The target is the DUF5680 domain-containing protein from Eubacteriales.

Target sequence: MVTRKQLFSLLILGRTECYVKKNPTYNPYVPGDIYDWHFELEQGKYLFTDSYRGFNPYSGVEYIYTKDLREPIWACDYVGNVRMNSFVSEKDIYEFLKKARGIHLLNCGGDLATEYFYKDGEFVYQLRFSGNLNAILQTEEIYYRGTLVGTQVSAGYLKV

Starting minibinder: MSLEERLERVKRIAEEYGDPLLEMHADNAQIVYEYMKTSEDPENRKSTESFFSSILSRVERRIEELEAEE

Folding the sequences together gives this model.
């Protein structure tokens, strides 16, 4: 049985390892069977996975399984896109997104179910939360000079 | 079939199968549906509707696979 604290700790670790760029060439994903890209991370008795397809738009799913039984306890569906324009590129938007996610994961204090705001230059990242502890909806929005240039919507469910 | 009817169908079938993945994704679809219905921004509501429909399609495709294995 996984607790809320353990779940968030696993999610923070897994998301940090796959969503946060450690250096310019860092890519923790491998080619997947059904999805284009797949990531796995084992931690104790649990397995975190993330699989996605596409680049823009992109969609995917996170899972957490119990290793011994291969029983799924977390599933999070997501879809995202970026809306580049003559002033900001797709690459710049994705680089900012990865940075903003990394700072949030570092600073959330172990609680992913919180709103978050981050500004860096002309970029703004806004994370919003709704739902309850067993059912989480999160939205991420990126603005450049006040114009919406990226979104992701995620719905996560904890079974137990 | 309306989006609401599709959601009700996939939740019923997920419960009947007792398949953990079907249940989790069907519940994610329910969460997104409730968000869609309460969204005050029309553009966000339309985006969310597209996302909701894609989750439903994923669950429906999995149901078809399970039925074919029978």
């Amino acid at each position: 049985m996984v607790t809320r604290k353990q779940l968030f700790s696993l999610l923070i670790l897994g998301r940090t390892e796959c969503y946060v760029k450690k250096n310019p060439t860092y890519n923790p994903y491998v080619p997947g069977d059904i999805y284009d890209w797949h990531f796995e991370l084992e931690q104790g008795k649990y397995l975190f996975t993330d699989s996605y397809r596409g680049f823009n738009p992109y969609s995917g799913v996170e899972y957490i399984y119990t290793k011994d039984l291969r029983e799924p306890i977390w599933a999070c569906d997501y879809v995202g896109n970026v809306r580049m324009n003559s002033f900001v590129s797709e690459k710049d938007i994705y680089e900012f997104l990865k940075k903003a996610r990394g700072i949030h994961l570092l600073n959330c204090g172990g609680d992913l179910a919180t709103e978050y705001f981050y500004k860096d230059g002309e970029f703004v990242y806004q994370l919003r939360f709704s739902g309850n502890l067993n059912a989480i909806l999160q939205t991420e929005e990126i603005y450049y000079r006040g114009t919406l240039v990226g979104t992701q919507v995620s719905a996560g469910y904890l079974k137990v | 079939m309306s989006l609401e009817e599709r959601l009700e169908r996939v939740k019923r079938i997920a419960e009947e199968y007792g398949d953990p993945l079907l249940e989790m994704h069907a519940d994610n679809a329910q969460i997104v549906y409730e968000y869609m219905k309460t969204s005050e921004d029309p553009e966000n509501r339309k985006s969310t509707e597209s996302f909701f429909s894609s989750i439903l399609s994923r669950v429906e495709r999995r149901i078809e696979e399970l039925e074919a294995e029978e």

All structures and binding changes described here are computed predictions, not measurements.

## Design 1: P20W+I55Y

The binder bearing P20W+I55Y is predicted to hold the target far less well than the starting design, which is the first reference. Binder P20, on helix 2, originally rests against target P72, and I55, on helix 3, against target D77. The variant has no reliable pose. Either aromatic ring may be too bulky, but their effects cannot be separated.

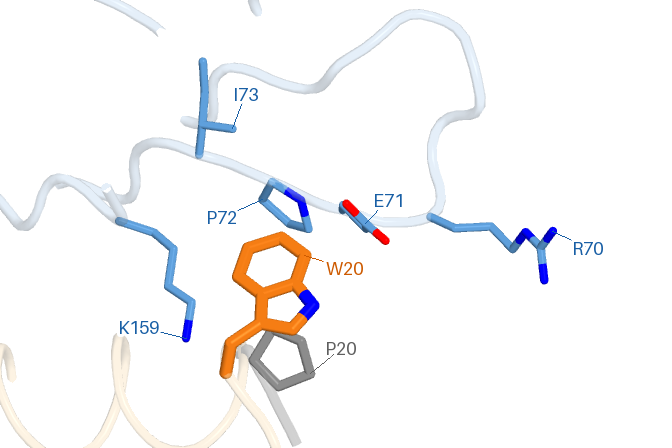
P20W near target E71, P72 and K159, with the old side chain gray, the new one orange and target residues blue. Here and below, any dashes link polar atoms that lie close in one sampled model; the text goes by what most predictions agree on, which may be fewer bonds.

## Design 2: I55K

Introducing I55K lowers predicted affinity. Lysine could in principle pair with target D77, which the isoleucine touches, yet no dependable pose emerges. The position probably prefers nonpolar packing to a flexible charge.

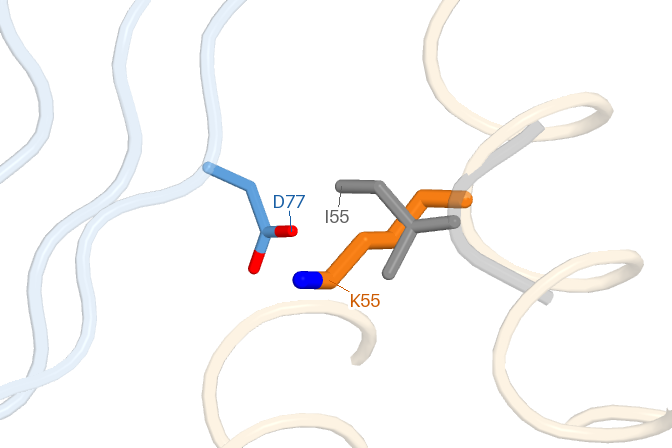
I55K beside target D77, overlaid on the reference pose.

## Design 3: H25Y+R58K

With H25Y+R58K, modelled binding suffers badly. In the reference, binder H25 hydrogen-bonds to target Y63 and D77, and binder R58 to target Y35. The variant cannot be placed with confidence. Tyrosine may be too long to bridge histidine's partners, though the lysine could also contribute.

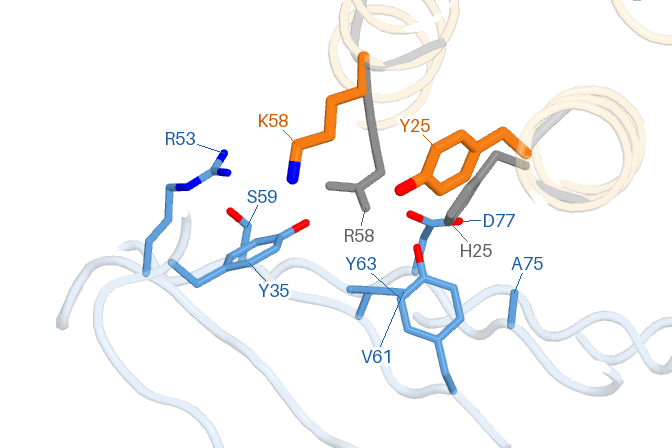
H25Y+R58K overlaid on the reference pose, among target Y35, Y63 and D77.

## Design 4: H25L+Y35W

For the H25L+Y35W variant, the interface is predicted to bind far worse, and its geometry is uncertain. Leucine cannot make the hydrogen bonds of binder H25. Tryptophan also adds bulk where the binder's own Y35 lies against target L137 and T139, so either mutation could be responsible.

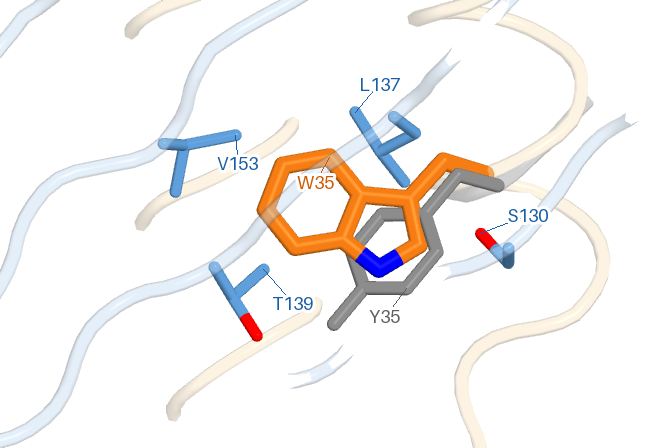
Y35W overlaid on the reference pose, near target L137, T139 and V153.

## Design 5: L22A

The binder bearing L22A is predicted to hold the target far better and becomes the reference. Neither leucine nor alanine here touches the target consistently, so direct contacts do not explain the gain. Elsewhere, binder R58 no longer sits close to the like charge of target R53. The smaller residue may let the helices settle differently.

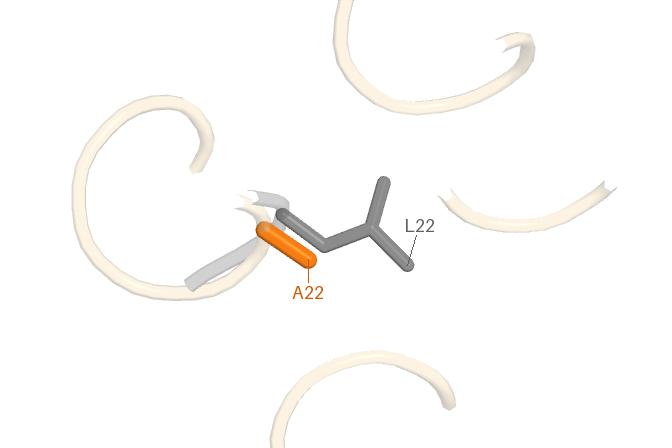
L22A, with no target residue near enough to draw.

## Design 6: M24L+E43I

Introducing M24L+E43I sharply reduces computed affinity and leaves no trustworthy pose. Binder M24 ordinarily nestles among target P72, I73, W74, A75, Y157 and K159, while binder E43 forms a salt bridge with target R83. Branched leucine may fit less well than flexible methionine, and isoleucine cannot keep the charge pair.

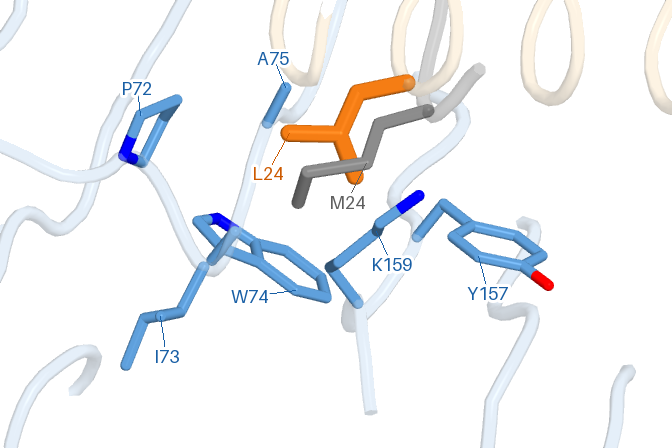
M24L among target P72, I73, W74, A75, Y157 and K159.

## Design 7: L21R+E23K

With L21R+E23K, predicted binding suffers greatly. Binder residue 21 trades packing against target Y63 and P72 for a hydrogen bond to target Y65, and binder P20 also leaves P72. Residue 23 has no stable contact before or after. Lost nonpolar packing is a plausible cause, although neither mutation is tested alone.

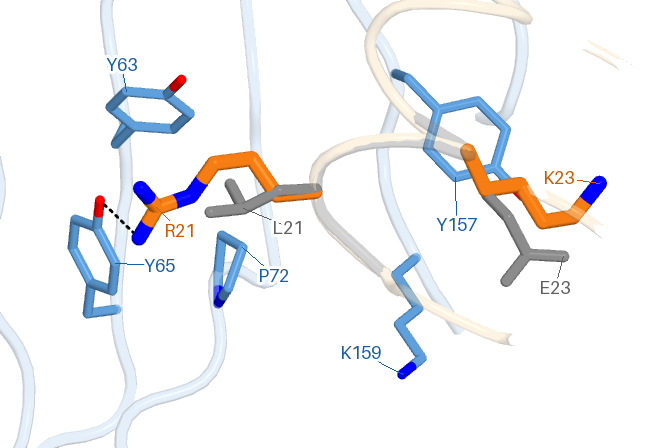
L21R+E23K near target Y63, Y65, P72 and K159.

## Design 8: N28W

For the N28W variant, the modelled interface binds far worse. Binder N28 hydrogen-bonds to target D77 and to the backbone of target A75, A155 and Y157. Its small amide can both donate and accept hydrogen bonds at close quarters. Tryptophan, which yields no reliable pose, probably neither fits nor replaces that network.

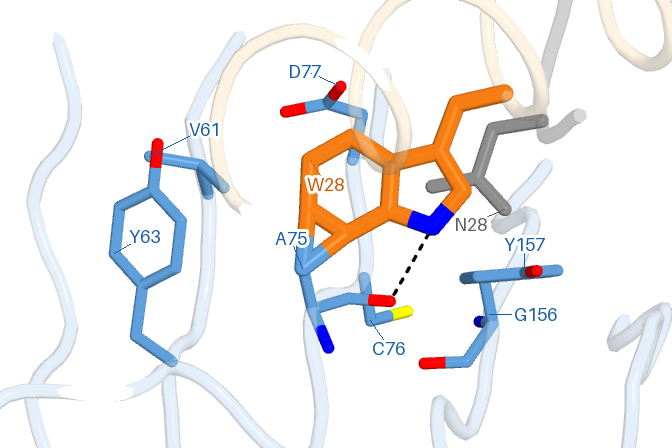
N28W near target A75, D77, G156 and Y157.

## Design 9: E23K+R58K

The binder bearing E23K+R58K is expected to bind about as well as the reference, and is not carried forward. Binder K58 keeps arginine's hydrogen bond to target Y35 and salt bridge with target D77, but not its packing against V61. Binder K23 only grazes target Y157. Elsewhere, binder I31 gains target A155 and binder E43 loses target R83. This tolerance of lysine points toward H25Y as the main liability in design 3.

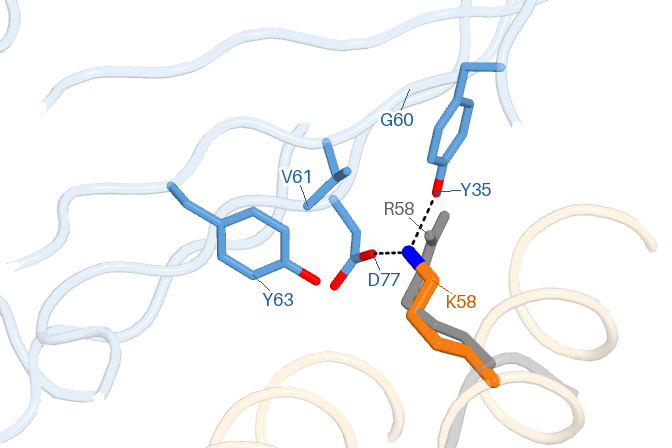
R58K near target Y35, V61 and D77.

## Design 10: H25K+Y35F

Introducing H25K+Y35F greatly decreases predicted affinity, with no settled pose. Lysine replaces the compact ring that links target Y63 and D77. Phenylalanine removes only a hydroxyl from the ring lying on target L137, T139 and V153, which makes H25K the likelier, though unproven, cause.

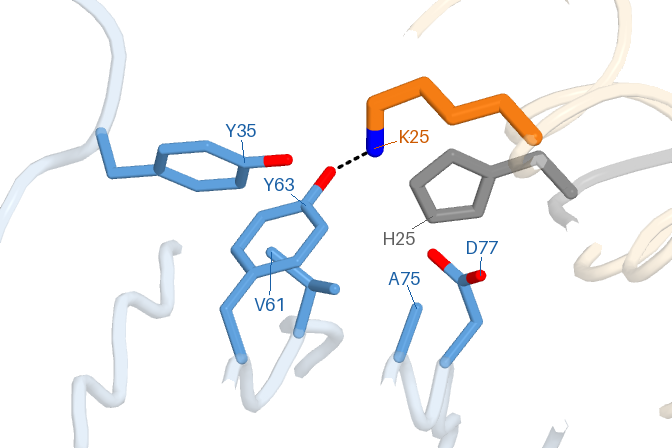
H25K near target Y63, A75 and D77.

## Design 11: M24K+Y35F

With M24K+Y35F, computed binding falls steeply, and the binder's placement is unclear. Lysine brings a charge into methionine's largely nonpolar site around target W74, A75 and Y157. Burying it is probably costly, though a contribution from the binder's Y35F cannot be excluded.

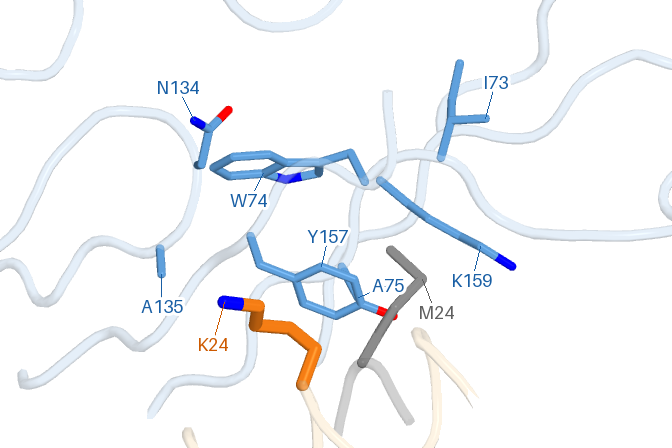
M24K among target I73, W74, A75, Y157 and K159.

## Design 12: D27W+Y35V

For the D27W+Y35V variant, the interface is predicted to be far weaker. Binder W27 lies against target Y157, as the aspartate does. Binder V35, however, only brushes target L137 and loses T139 and V153, while binder N28 loses its bond to the Y157 backbone. Valine may be too short, or tryptophan may disturb its neighbour.

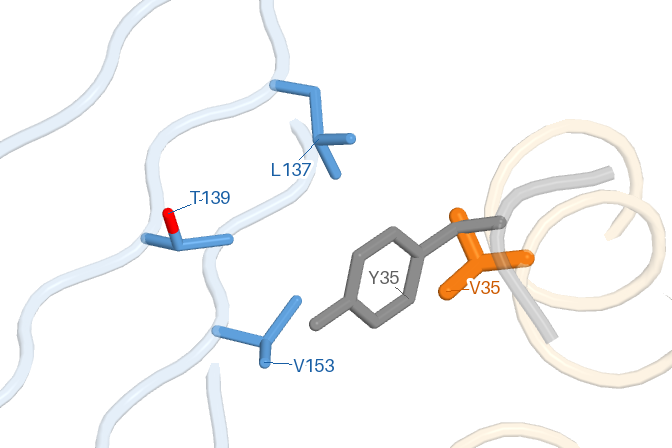
Y35V beside target L137, T139 and V153.

## Design 13: D27A+Y35H

The binder bearing D27A+Y35H is predicted to hold the target better, and both mutations join L22A in the reference. Binder A27 still meets target Y157, while H35 retains only target L137. Binder E23 gains a salt bridge with target K159, and binder I31 reaches target A155. These gains may outweigh the reduced packing, but neither mutation can be credited alone.

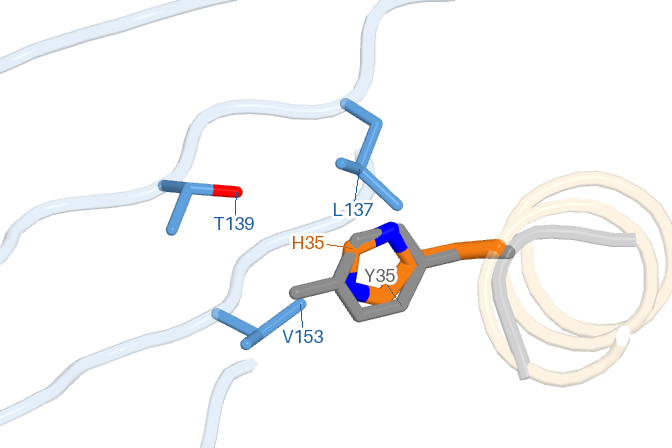
Y35H beside target L137, T139 and V153.

## Design 14: L21I+R58H

Introducing L21I+R58H decreases modelled affinity. Binder I21 keeps target P72 but loses Y63. Binder H58 only skims target Y35, Y63 and D77, giving up arginine's hydrogen bond and salt bridge. Histidine is shorter and mostly neutral, which could explain those losses, though both mutations may affect the result.

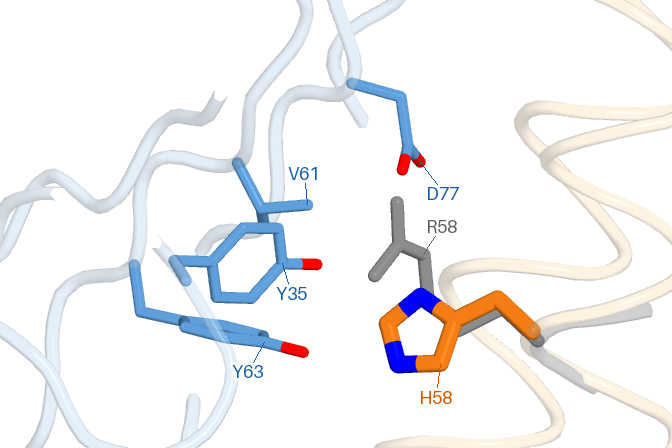
R58H near target Y35, Y63 and D77.

## Design 15: M24K+H35F

With M24K+H35F, predicted binding suffers heavily. Binder K24 keeps most of methionine's neighbours and hydrogen-bonds to the backbone of target P72, while binder F35 extends from target L137 to T139 and V153. However, target K159 loses both its packing with residue 24 and its salt bridge with binder E23. As in design 11, an unwelcome charge at 24 is plausible, but phenylalanine again accompanies it.

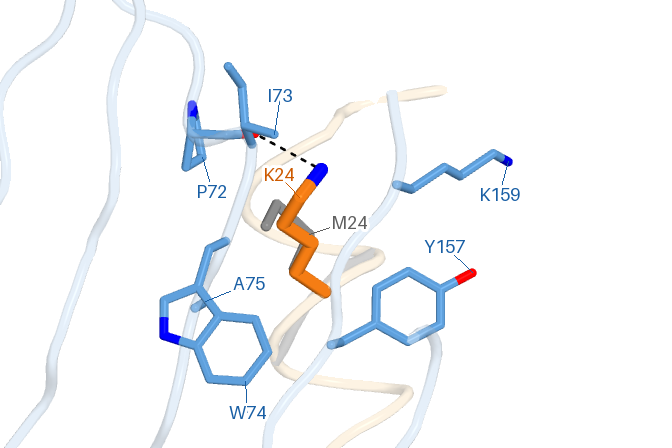
M24K among target P72, W74, Y157 and K159.

## Design 16: H25K+I55L

For the H25K+I55L variant, the computed interface binds far worse. Binder K25 hydrogen-bonds to target Y63 and forms a salt bridge with D77, but lacks histidine's packing against Y63. Binder L55 still touches D77, P20 shifts from target P72 to E71, and E43 meets target R83. These contacts do not readily explain so large a drop, though the histidine ring itself may matter.

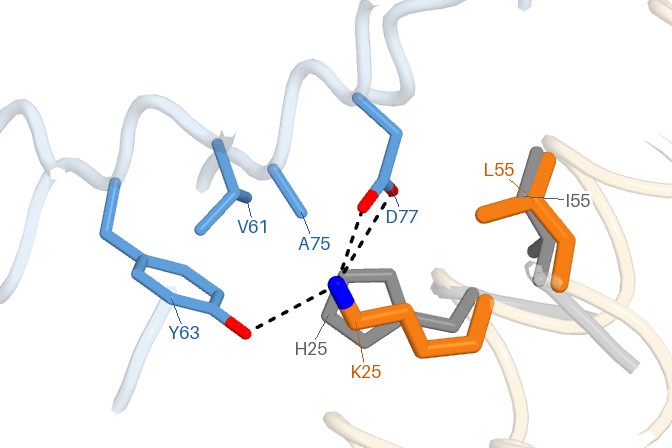
H25K+I55L near target V61, Y63, A75 and D77.

## Design 17: I31L+I55L

The binder bearing I31L+I55L is predicted to bind more tightly and becomes the reference. Binder L31 keeps target A135 and A155 and exchanges L137 for I136, while L55 stays against target D77. Binder N28 adds a hydrogen bond to the backbone of target G156, and H35 reaches target V153. Together, the leucines may seat the helices more snugly. The presence of I55L here also suggests that H25K drives the loss in design 16.

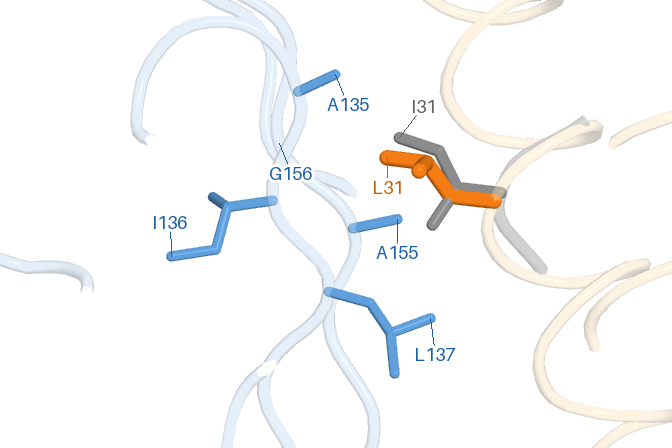
I31L among target A135, I136, L137 and A155.

## Design 18: M24Y+N28H

Introducing M24Y+N28H cuts predicted affinity severely and gives no credible pose. Rigid rings replace both the methionine nestled between target P72 and Y157 and the asparagine bonded to the target backbone. Crowding at either closely fitted site is a reasonable explanation.

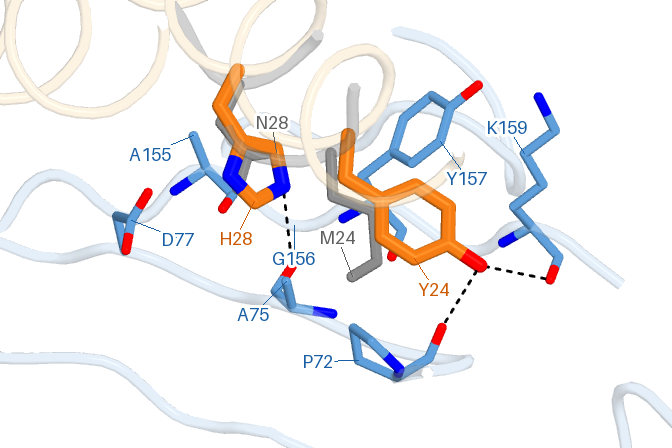
M24Y+N28H near target P72, A75, D77 and Y157.

## Design 19: F51V

With F51V, modelled binding weakens greatly. Binder F51 spans target D77, Y78, V79 and V153, whereas valine reaches only V79. Binder E23 also loses its salt bridge, N28 its bond to target G156, and H35 its contact with V153. The ring on helix 3 thus appears to help position helix 2 as well.

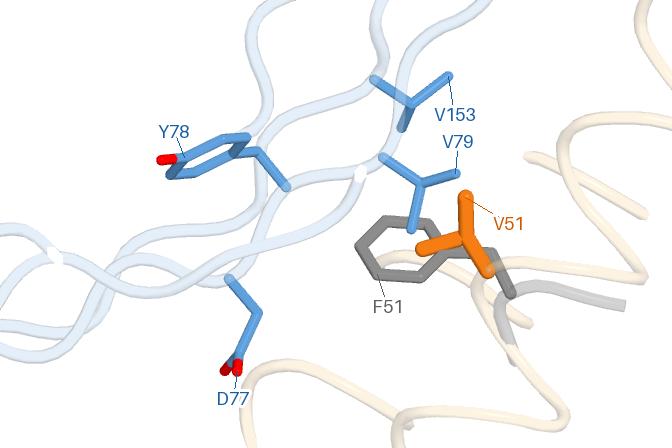
F51V beside target D77, Y78, V79 and V153.

## The overall result

Design 17, carrying L22A+D27A+I31L+Y35H+I55L, is the best of the series. It has a confidently modelled interface and is predicted to bind far better than the start.

Final sequence: MSLEERLERVKRIAEEYGDPLAEMHAANAQLVYEHMKTSEDPENRKSTESFFSSLLSRVERRIEELEAEE

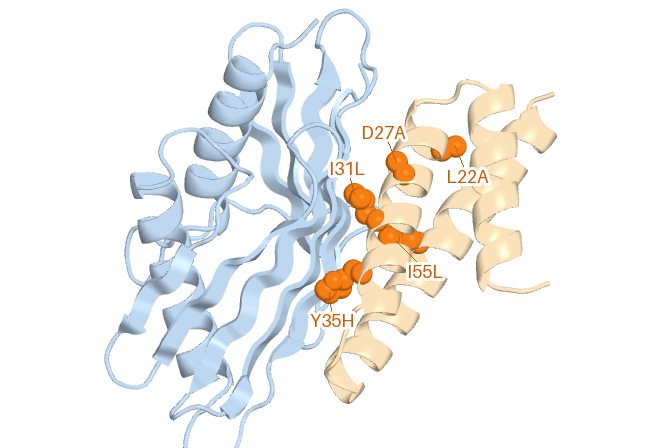
The final complex, with the target pale blue, the binder pale orange and side chains that differ from the start as orange spheres.

## What the target wants

The predictions favor an interface centred on binder M24, H25 and N28, supported by F51. Position 24 suits a flexible, nonpolar methionine, 25 a histidine bridging target Y63 and D77, and 28 a small amide that bonds to the target backbone. Position 51 suits a broad aromatic ring. Every variant that alters one of these fares far worse, although only N28W and F51V are tested alone.

Around that centre, the predictions favor binder P20 and L21 against target P72, leucines at 31 and 55, and alanine at 27 paired with histidine at 35. Position 58 accepts a long, positive side chain, arginine or lysine, that reaches target Y35 and D77. Alanine at 22 gives the largest predicted gain without steady target contact, so positions outside the interface deserve attention too.

The models argue against bulk at binder position 28, a small residue at 51 and lysine at 55. Less directly, they disfavor positive charge at 21, 24 or 25, where a new polar contact does not appear to repay lost packing.